# A nanobody against a Nocardioides winged helix-turn-helix protein

How can one binder suit a surface that mixes exposed backbone, hydrophobic side chains and opposite charges lying close together? That is the problem posed by this site on a winged helix-turn-helix domain-containing protein from Nocardioides. Every structure here, and every gain, loss or tie, is estimated by computation rather than measured.

Target sequence: MWEVQDVRLDPSTRRVWRGADEVVLSRKEFDLVHALISRAGEIVTRDELMRDVWHTSFWSSSKTIDVHLGWVRRKLGDDTRRPTLITTIRGRGLRFEVSAPVHGRASV

Starting nanobody: DVQLQESGGGLVQAGGSLRLSCAASGSLSSVNVLGWWRQAPGKEREFVARITFGGITRLADSVKGRFTISIDSAENTLALQMNRLKPEDTAVYYCFALGAGLYWGQGTQVTVSS

Structure prediction before any mutation:
């Protein structure tokens, strides 16, 4: 089980929630969120995502990441203009944010 | 809940070594990974290293070959061995735990003098 912000993801059942609401993701959408939330706060490169989610090193297909990210943001209720869950770090990759807007806060 | 307590920070000359420790306690069955982040003055927190209880590790490219992360699962103690330290490694180092929640320690200062 992974939980960051109000997103919960269970790899054993392949289920995900935003707050109280279960969210139905496609297989690749789930794998994308799983790869990011399990590395929350880290920048995950597009090469890593293609390798880990799409099982390829051929990065000319990086548009598939952006398409799936758009669907994920919509389904999770993340703002596509100013996202608070999954951000694009230009020139670096994607990051599942540990908190919005303040980085590194502990749960106390 | 999970409690994390760091130790081992200090002042060291460039090229030197330090070993950081983090004692983890509480609801550890909900934790999937333990690791280290760091924050230099005026910069964002950045990932350093993580380890699973099964010993699977990941290190940031900037520290690969110089830092080693390990865990003593009998004592629930996380360690970061830092070798060939550089002034750019100067930061507050935070222990973290991630799983069914995200938890941080209070941090320990590492200062690398040139």
């Amino acid at each position: 089980m992974w939980e960051v912000q109000d997103v919960r993801l269970d790899p054993s059942t392949r289920r995900v929630w935003r707050g109280a609401d279960e969210v139905v993701l496609s297989r690749k959408e789930f794998d994308l969120v799983h790869a990011l939330i399990s590395r929350a706060g880290e920048i995950v490169t597009r090469d890593e995502l293609m390798r880990d989610v799409w099982h390829t090193s051929f990065w000319s297909s990086s548009k598939t990441i952006d398409v799936h990210l758009g669907w994920v943001r919509r389904k999770l209720g993340d703002d596509t203009r100013r996202p608070t869950l999954i951000t694009t770090i230009r020139g670096r990759g994607l990051r599942f944010e540990v908190s919005a807007p303040v980085h590194g806060r502990a749960s106390v | 809940d999970v409690q994390l307590q760091e130790s081992g920070g200090g002042l060291v000359q460039a090229g030197g070594s330090l070993r950081l420790s983090c004692a983890a306690s509480g609801s550890l069955s909900s934790v999937n990974v333990l690791g280290w982040w760091r924050q230099a003055p005026g910069k964002e927190r950045e990932f350093v290293a993580r380890i699973t209880f099964g010993g699977i590790t990941r290190l940031a490219d900037s520290v690969k070959g110089r830092f080693t992360i390990s865990i003593d699962s009998a004592e629930n103690t996380l360690a970061l061995q830092m070798n060939r330290l550089k002034p750019e490694d100067t930061a507050v180092y935070y222990c973290f735990a991630l799983g069914a929640g995200l938890y941080w320690g209070q941090g320990t200062q590492v200062t690398v003098s040139s």

Numbering runs sequentially along each chain, without an antibody scheme. Mutations are always in the binder, and each design is compared with its parent, the best design so far.

At the start, the binder's CDR1 and CDR3 loops meet the target's Met1, Trp2 and Glu3, and CDR3 also reaches target Val98. CDR2 faces the target's Ser38, Arg39, Glu42 and Glu48, while framework Trp37 and Phe47 rest against target Gly41 and Glu42.

## The CDR2 side chains and CDR3

Problem. How does a design with p.Arg58Phe and p.Gly99Ser compare with the starting nanobody?

Solution. It is far inferior by the score, with no reliable pose. In the parent, Arg58 forms salt bridges with target Glu42 and Glu48, which phenylalanine cannot do. Gly99 hydrogen-bonds to target Glu3, backbone to backbone, and serine may crowd that pairing. Either mutation could be responsible.

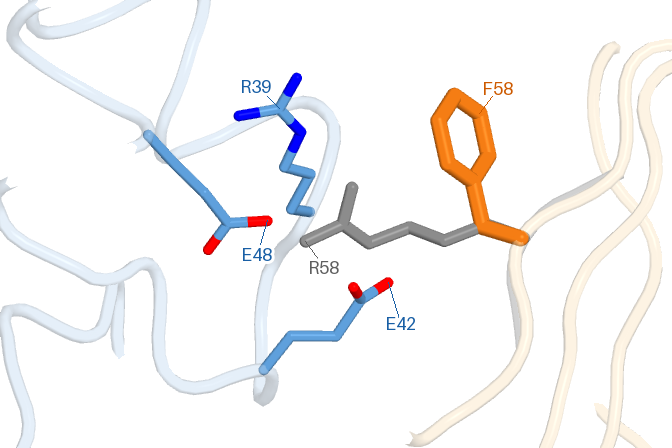
p.Arg58Phe overlaid on the parent's pose by target Arg39, Glu42 and Glu48, with the old side chain gray, the new orange and the target blue. Only one of the repeated predictions is pictured each time, with dashes for its possible hydrogen bonds; the description keeps to bonds found in a majority of the models.

Problem. What follows from p.Arg50His with p.Gly99Thr?

Solution. The score falls steeply, and the binder cannot be placed with confidence. Arg50 bridges to target Glu42 and hydrogen-bonds to the backbone of target Ser38. Histidine is shorter and mostly neutral, while threonine adds a branch where Gly99 meets the target.

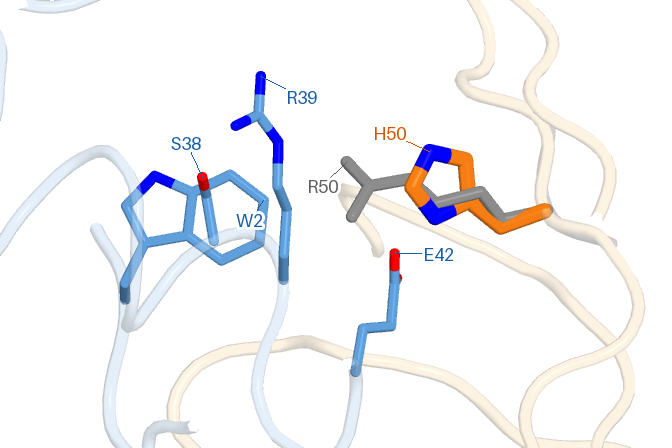
p.Arg50His overlaid on the parent's pose, with target Ser38, Arg39 and Glu42.

Problem. How does the pair p.Arg58Lys and p.Leu102Phe fare?

Solution. This design is superior by the score and becomes the parent. Lys58 keeps both salt bridges without arginine's closeness to the positive target Arg39, and Phe102 still touches target Val98. The pose shifts: binder Leu98 gains target Ala40, while Arg50 loses its bond to target Ser38 and nears target Arg39. Neither mutation can be credited alone.

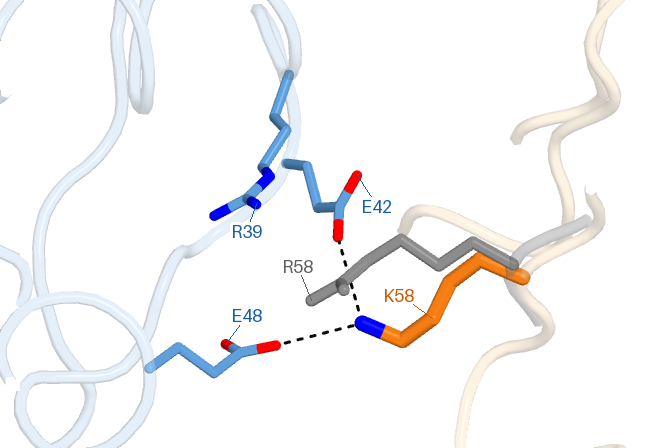
p.Arg58Lys beside target Arg39, Glu42 and Glu48.

## Around the target's N-terminus and Glu42

Problem. What happens when p.Asn32Ala accompanies the reversion p.Phe102Leu?

Solution. The result is far inferior, and its pose is uncertain. Asn32 lies against target Trp2 and hydrogen-bonds to the backbone of target Met1, a bond that alanine's side chain cannot make. Leu102 already reached target Val98 in the starting design, so suspicion leans toward position 32.

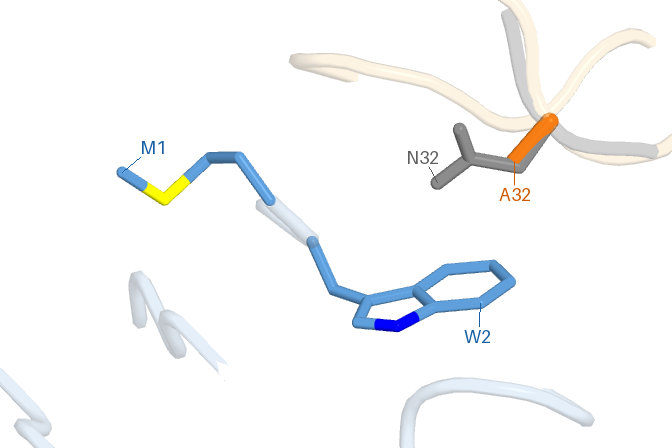
p.Asn32Ala overlaid on the parent's pose, with target Met1 and Trp2.

Problem. Where do p.Arg50Asn and p.Leu98Gly leave the design?

Solution. They leave it far below the parent by the score, without a dependable pose. Asparagine lacks the charge that pairs Arg50 with target Glu42, and glycine removes the side chain that covers target Trp2 and Ala40. Both losses plausibly matter.

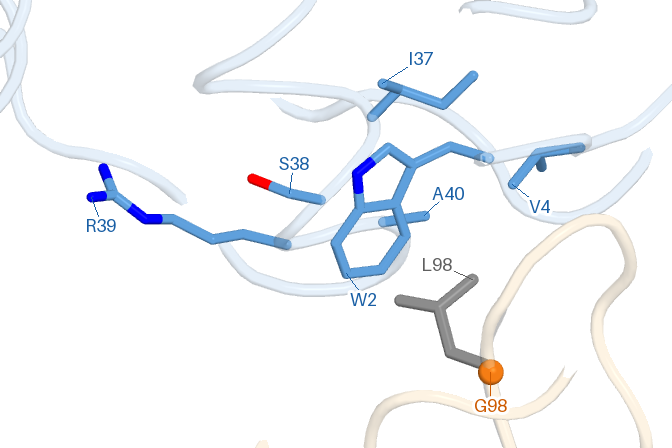
p.Leu98Gly overlaid on the parent's pose, with target Trp2, Val4, Ser38 and Ala40.

Problem. What is the effect of p.Gly99Asn with p.Ala100Val?

Solution. The design is greatly inferior, and no trustworthy pose emerges. Gly99 pairs with the backbone of target Glu3, while Ala100 only grazes target Met1, Trp2 and Glu3. Added bulk may hold the loop away from this strand.

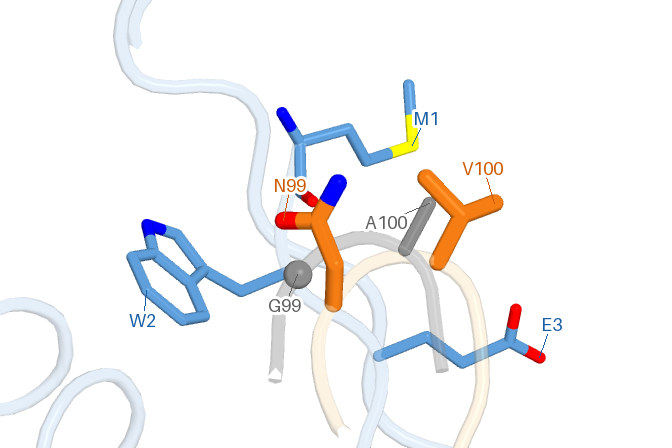
p.Gly99Asn and p.Ala100Val with target Met1, Trp2 and Glu3.

Problem. How do two leucines, p.Gly99Leu and p.Phe102Leu, compare?

Solution. By the score they are far inferior, leaving the placement unresolved. The parent's contacts at stake are with target Glu3 and Val98, respectively. Serine, threonine, asparagine and leucine at 99 all appear in much poorer designs, suggesting a need for glycine's small size or flexibility, though none is tested alone.

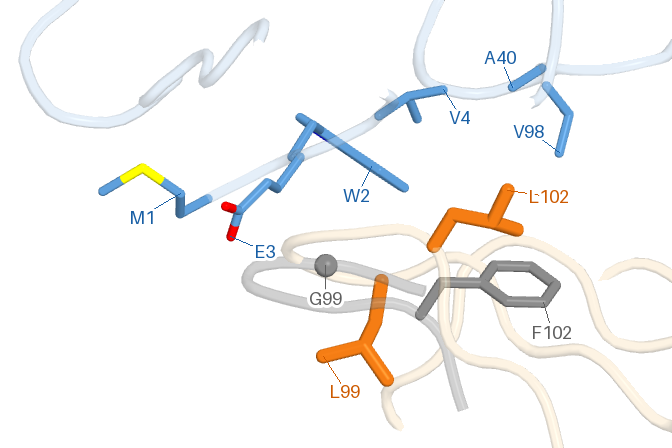
p.Phe102Leu and p.Gly99Leu with target Trp2, Glu3, Val4 and Val98.

Problem. What comes of introducing charges with p.Ala100Asp and p.Gly101Arg?

Solution. A much inferior design results, with no convincing pose. In this parent, Gly101 also hydrogen-bonds to the backbone of target Glu3, and arginine may disturb that geometry. Aspartate turns Ala100's light contact into a negative charge near the same glutamate.

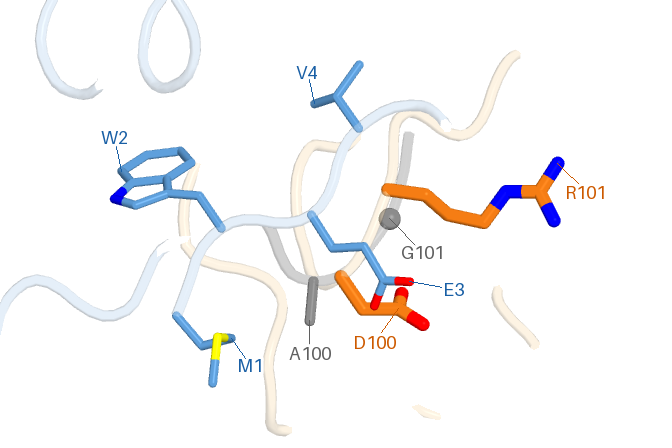
p.Ala100Asp and p.Gly101Arg overlaid on the parent's pose, with target Met1, Trp2, Glu3 and Val4.

Problem. How does the hydrophobic pair p.Arg50Leu and p.Gly101Phe perform?

Solution. It proves far inferior, and the binding arrangement is unclear. Leucine cannot replace Arg50's salt bridge to target Glu42, and a ring at 101 may obstruct the backbone pairing with target Glu3.

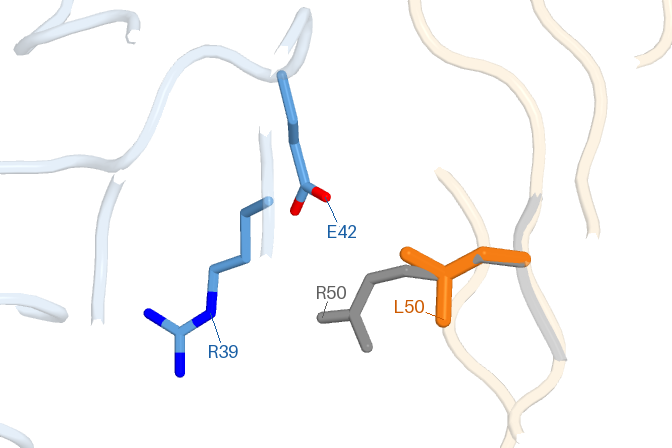
p.Arg50Leu overlaid on the parent's pose, with target Arg39 and Glu42.

## The CDR3 side chains and their surroundings

Problem. What do p.Ala100Lys and p.Phe102Val do together?

Solution. They give a design superior by the score, and both carry forward. Lys100 lies against target Met1, which alanine only brushed, and Val102 contacts target Val4 as well as Val98. Arg50 gains packing on target Glu42, although Lys58 loses its bridge to that residue. Closer nonpolar fit may explain the gain, but the mutations' shares are unknown.

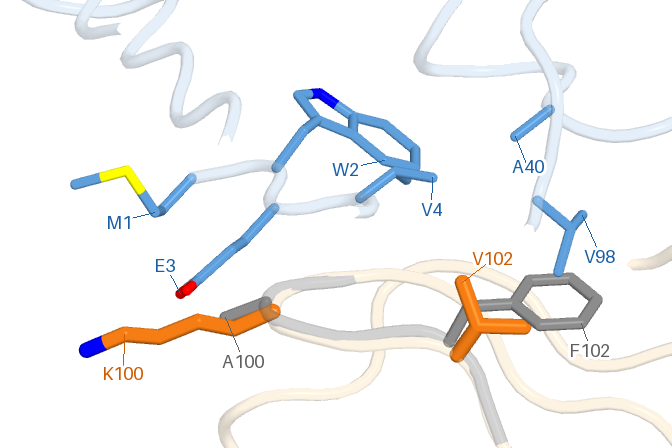
p.Phe102Val and p.Ala100Lys with target Met1, Glu3, Val4 and Val98.

Problem. What results from the exchange p.Phe96Leu and p.Leu98Phe?

Solution. The score marks it as far inferior. Phe98 adds target Val4 and Ser38 to leucine's partners, Trp2 and Ala40, while position 96 loses its faint touch on target Ala40. The contacts do not explain so large a drop, and wider contact is no guarantee of better fit.

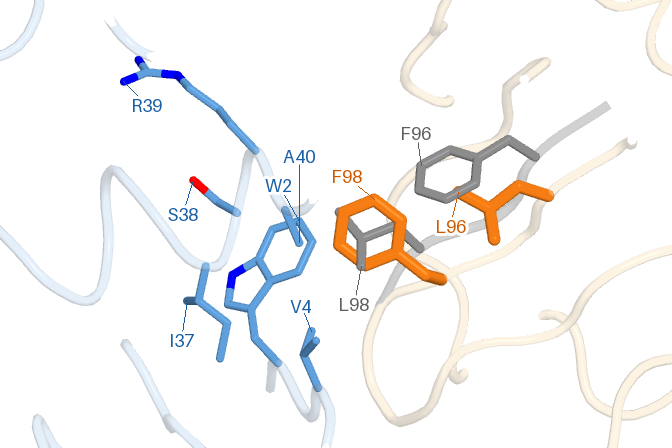
p.Leu98Phe and p.Phe96Leu with target Trp2, Val4, Ser38 and Ala40.

Problem. How does p.Arg50Lys with p.Lys100Thr rank?

Solution. It is inferior by the score. Lys50 keeps arginine's packing and salt bridge with target Glu42, and Lys58 regains its own bridge there. Thr100 touches target Glu3 instead of Met1. Losing Met1 may be the cost, though lysine could also suit position 50 less well.

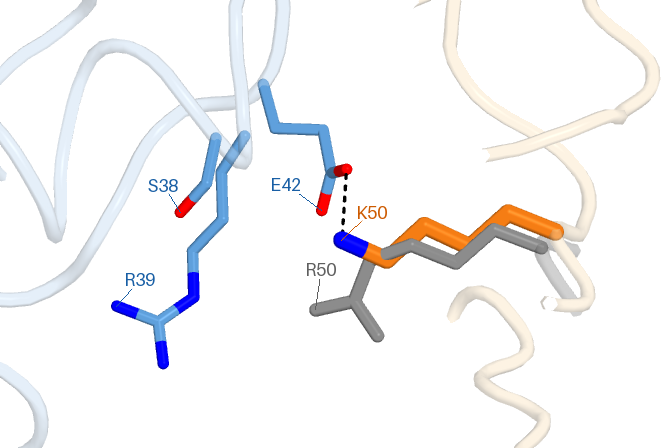
p.Arg50Lys beside target Ser38, Arg39 and Glu42.

Problem. What about two arginines, p.Leu98Arg and p.Gly101Arg?

Solution. This design is far inferior and has no well-defined pose. Arg98 brings charge where leucine covers the nonpolar target Trp2 and Ala40. Arg101 again replaces a glycine paired with the backbone of target Glu3, so either may interfere.

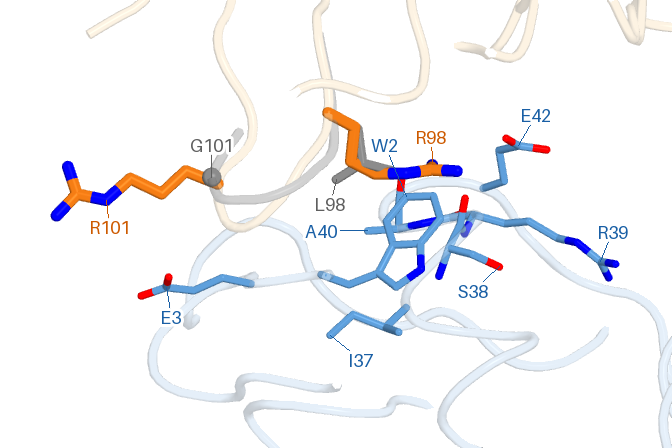
p.Leu98Arg and p.Gly101Arg overlaid on the parent's pose, with target Trp2, Glu3, Ala40 and Glu42.

Problem. How does the design respond to p.Lys100Arg and p.Val102Gln?

Solution. It becomes greatly inferior by the score. Arg100 retains the contact with target Met1. Gln102 still touches target Val98 and adds a hydrogen bond to its backbone, but loses target Val4. A polar amide may suit this pair of valines poorly, although arginine could share the blame.

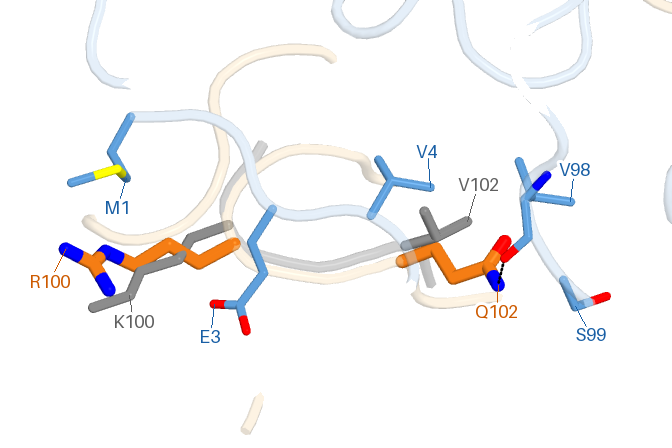
p.Val102Gln and p.Lys100Arg with target Met1, Val4 and Val98.

## CDR1, CDR2 and their neighbors

Problem. What is the outcome of p.Asn32Val with p.Arg50Glu?

Solution. The design is far inferior, with no credible pose. Valine cannot make Asn32's side-chain hydrogen bond to target Met1. Glutamate at 50 might attract target Arg39, but would be expected to repel Glu42, the parent's salt-bridge partner on the target.

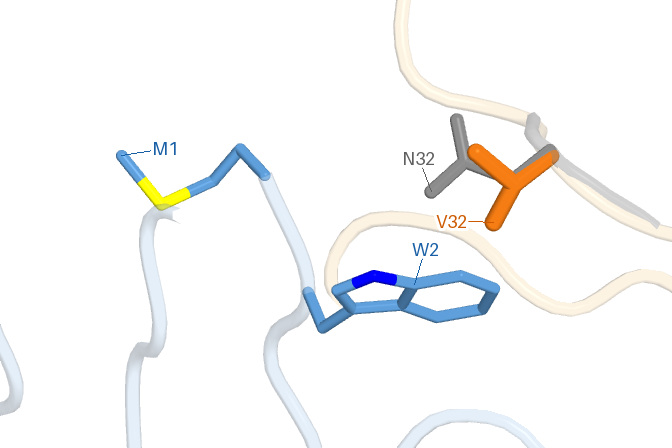
p.Asn32Val overlaid on the parent's pose, with target Met1 and Trp2.

Problem. Where does the combination p.Asn32Asp and p.Lys58Tyr stand?

Solution. By the score, it stands far beneath the parent. Asp32 stays against target Trp2 but loses the bond to Met1, probably because it lacks asparagine's hydrogen-bond donor. Tyr58 gives up the salt bridge to target Glu48 and merely skims the charged patch. Arg50 gains packing on target Arg39, apparently too little to compensate.

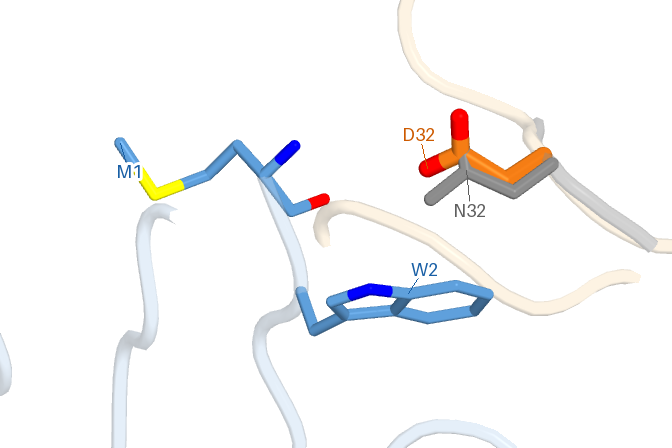
p.Asn32Asp beside target Met1 and Trp2.

Problem. What difference do p.Thr52Asp and p.Thr57Ser make?

Solution. The design is superior by the score and replaces the parent. Neither CDR2 position holds a steady contact with the target, before or after, so contacts do not explain the gain. An indirect effect on loop shape is possible.

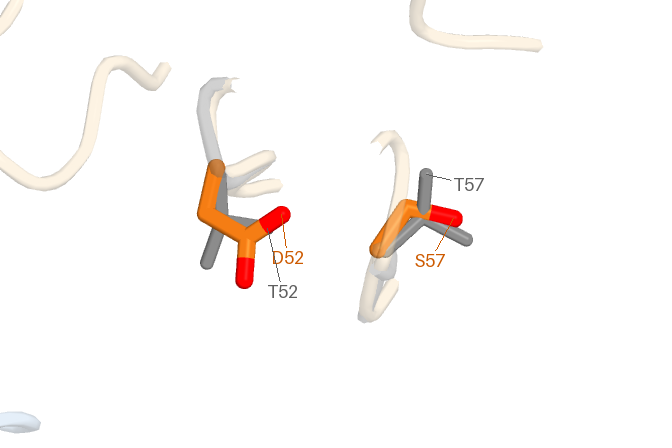
p.Thr52Asp and p.Thr57Ser, with the parent overlaid on the new pose and no target residue near enough to draw.

Problem. How does p.Asn32Ala fare alongside p.Lys100Pro?

Solution. The pair is far inferior, and the pose cannot be trusted. Both of the parent's residues touch target Met1, Asn32 by a hydrogen bond and Lys100 by packing. Proline may also distort the backbone between the two glycines that pair with target Glu3.

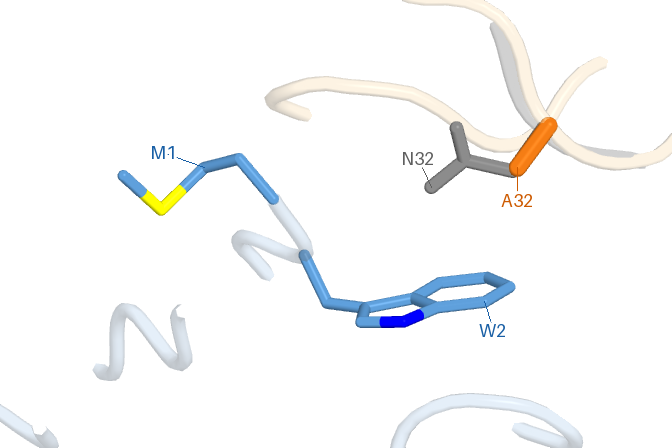
p.Asn32Ala overlaid on the parent's pose, with target Met1 and Trp2.

## What this target wants

The best design carries p.Thr52Asp, p.Thr57Ser, p.Arg58Lys, p.Ala100Lys and p.Leu102Val relative to the start. It is far superior by the score, and its predicted interface is confident.

Final sequence: DVQLQESGGGLVQAGGSLRLSCAASGSLSSVNVLGWWRQAPGKEREFVARIDFGGISKLADSVKGRFTISIDSAENTLALQMNRLKPEDTAVYYCFALGKGVYWGQGTQVTVSS

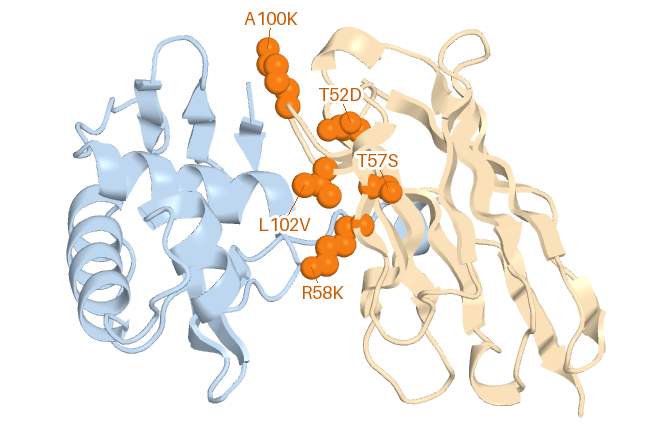
The final complex, with the target pale blue, the binder pale orange and side chains that differ from the start as orange spheres.

Because the mutations come in pairs, each position's preference is an inference. At the target's N-terminus, the predictions favor binder Gly99 and Gly101 for backbone pairing with Glu3, Asn32 for its hydrogen bond to Met1, and Lys100 lying against Met1. They favor moderate hydrophobic side chains nearby: binder Leu98 against target Trp2, Ser38 and Ala40, and binder Val102 against target Val4 and Val98. Binder Val33, Trp37 and Phe47 also provide packing, but are never varied.

For the target's acidic patch, the predictions favor positive charges, with binder Arg50 at Glu42 and Lys58 at Glu48. Binder Asp52 and Ser57 are favored together, without steady contact.

The predictions argue against side chains at binder positions 99 and 101, losing the amide at 32, uncharged or acidic residues at 50, aromatic rings at 58, glycine, phenylalanine or arginine at 98, and glutamine at 102.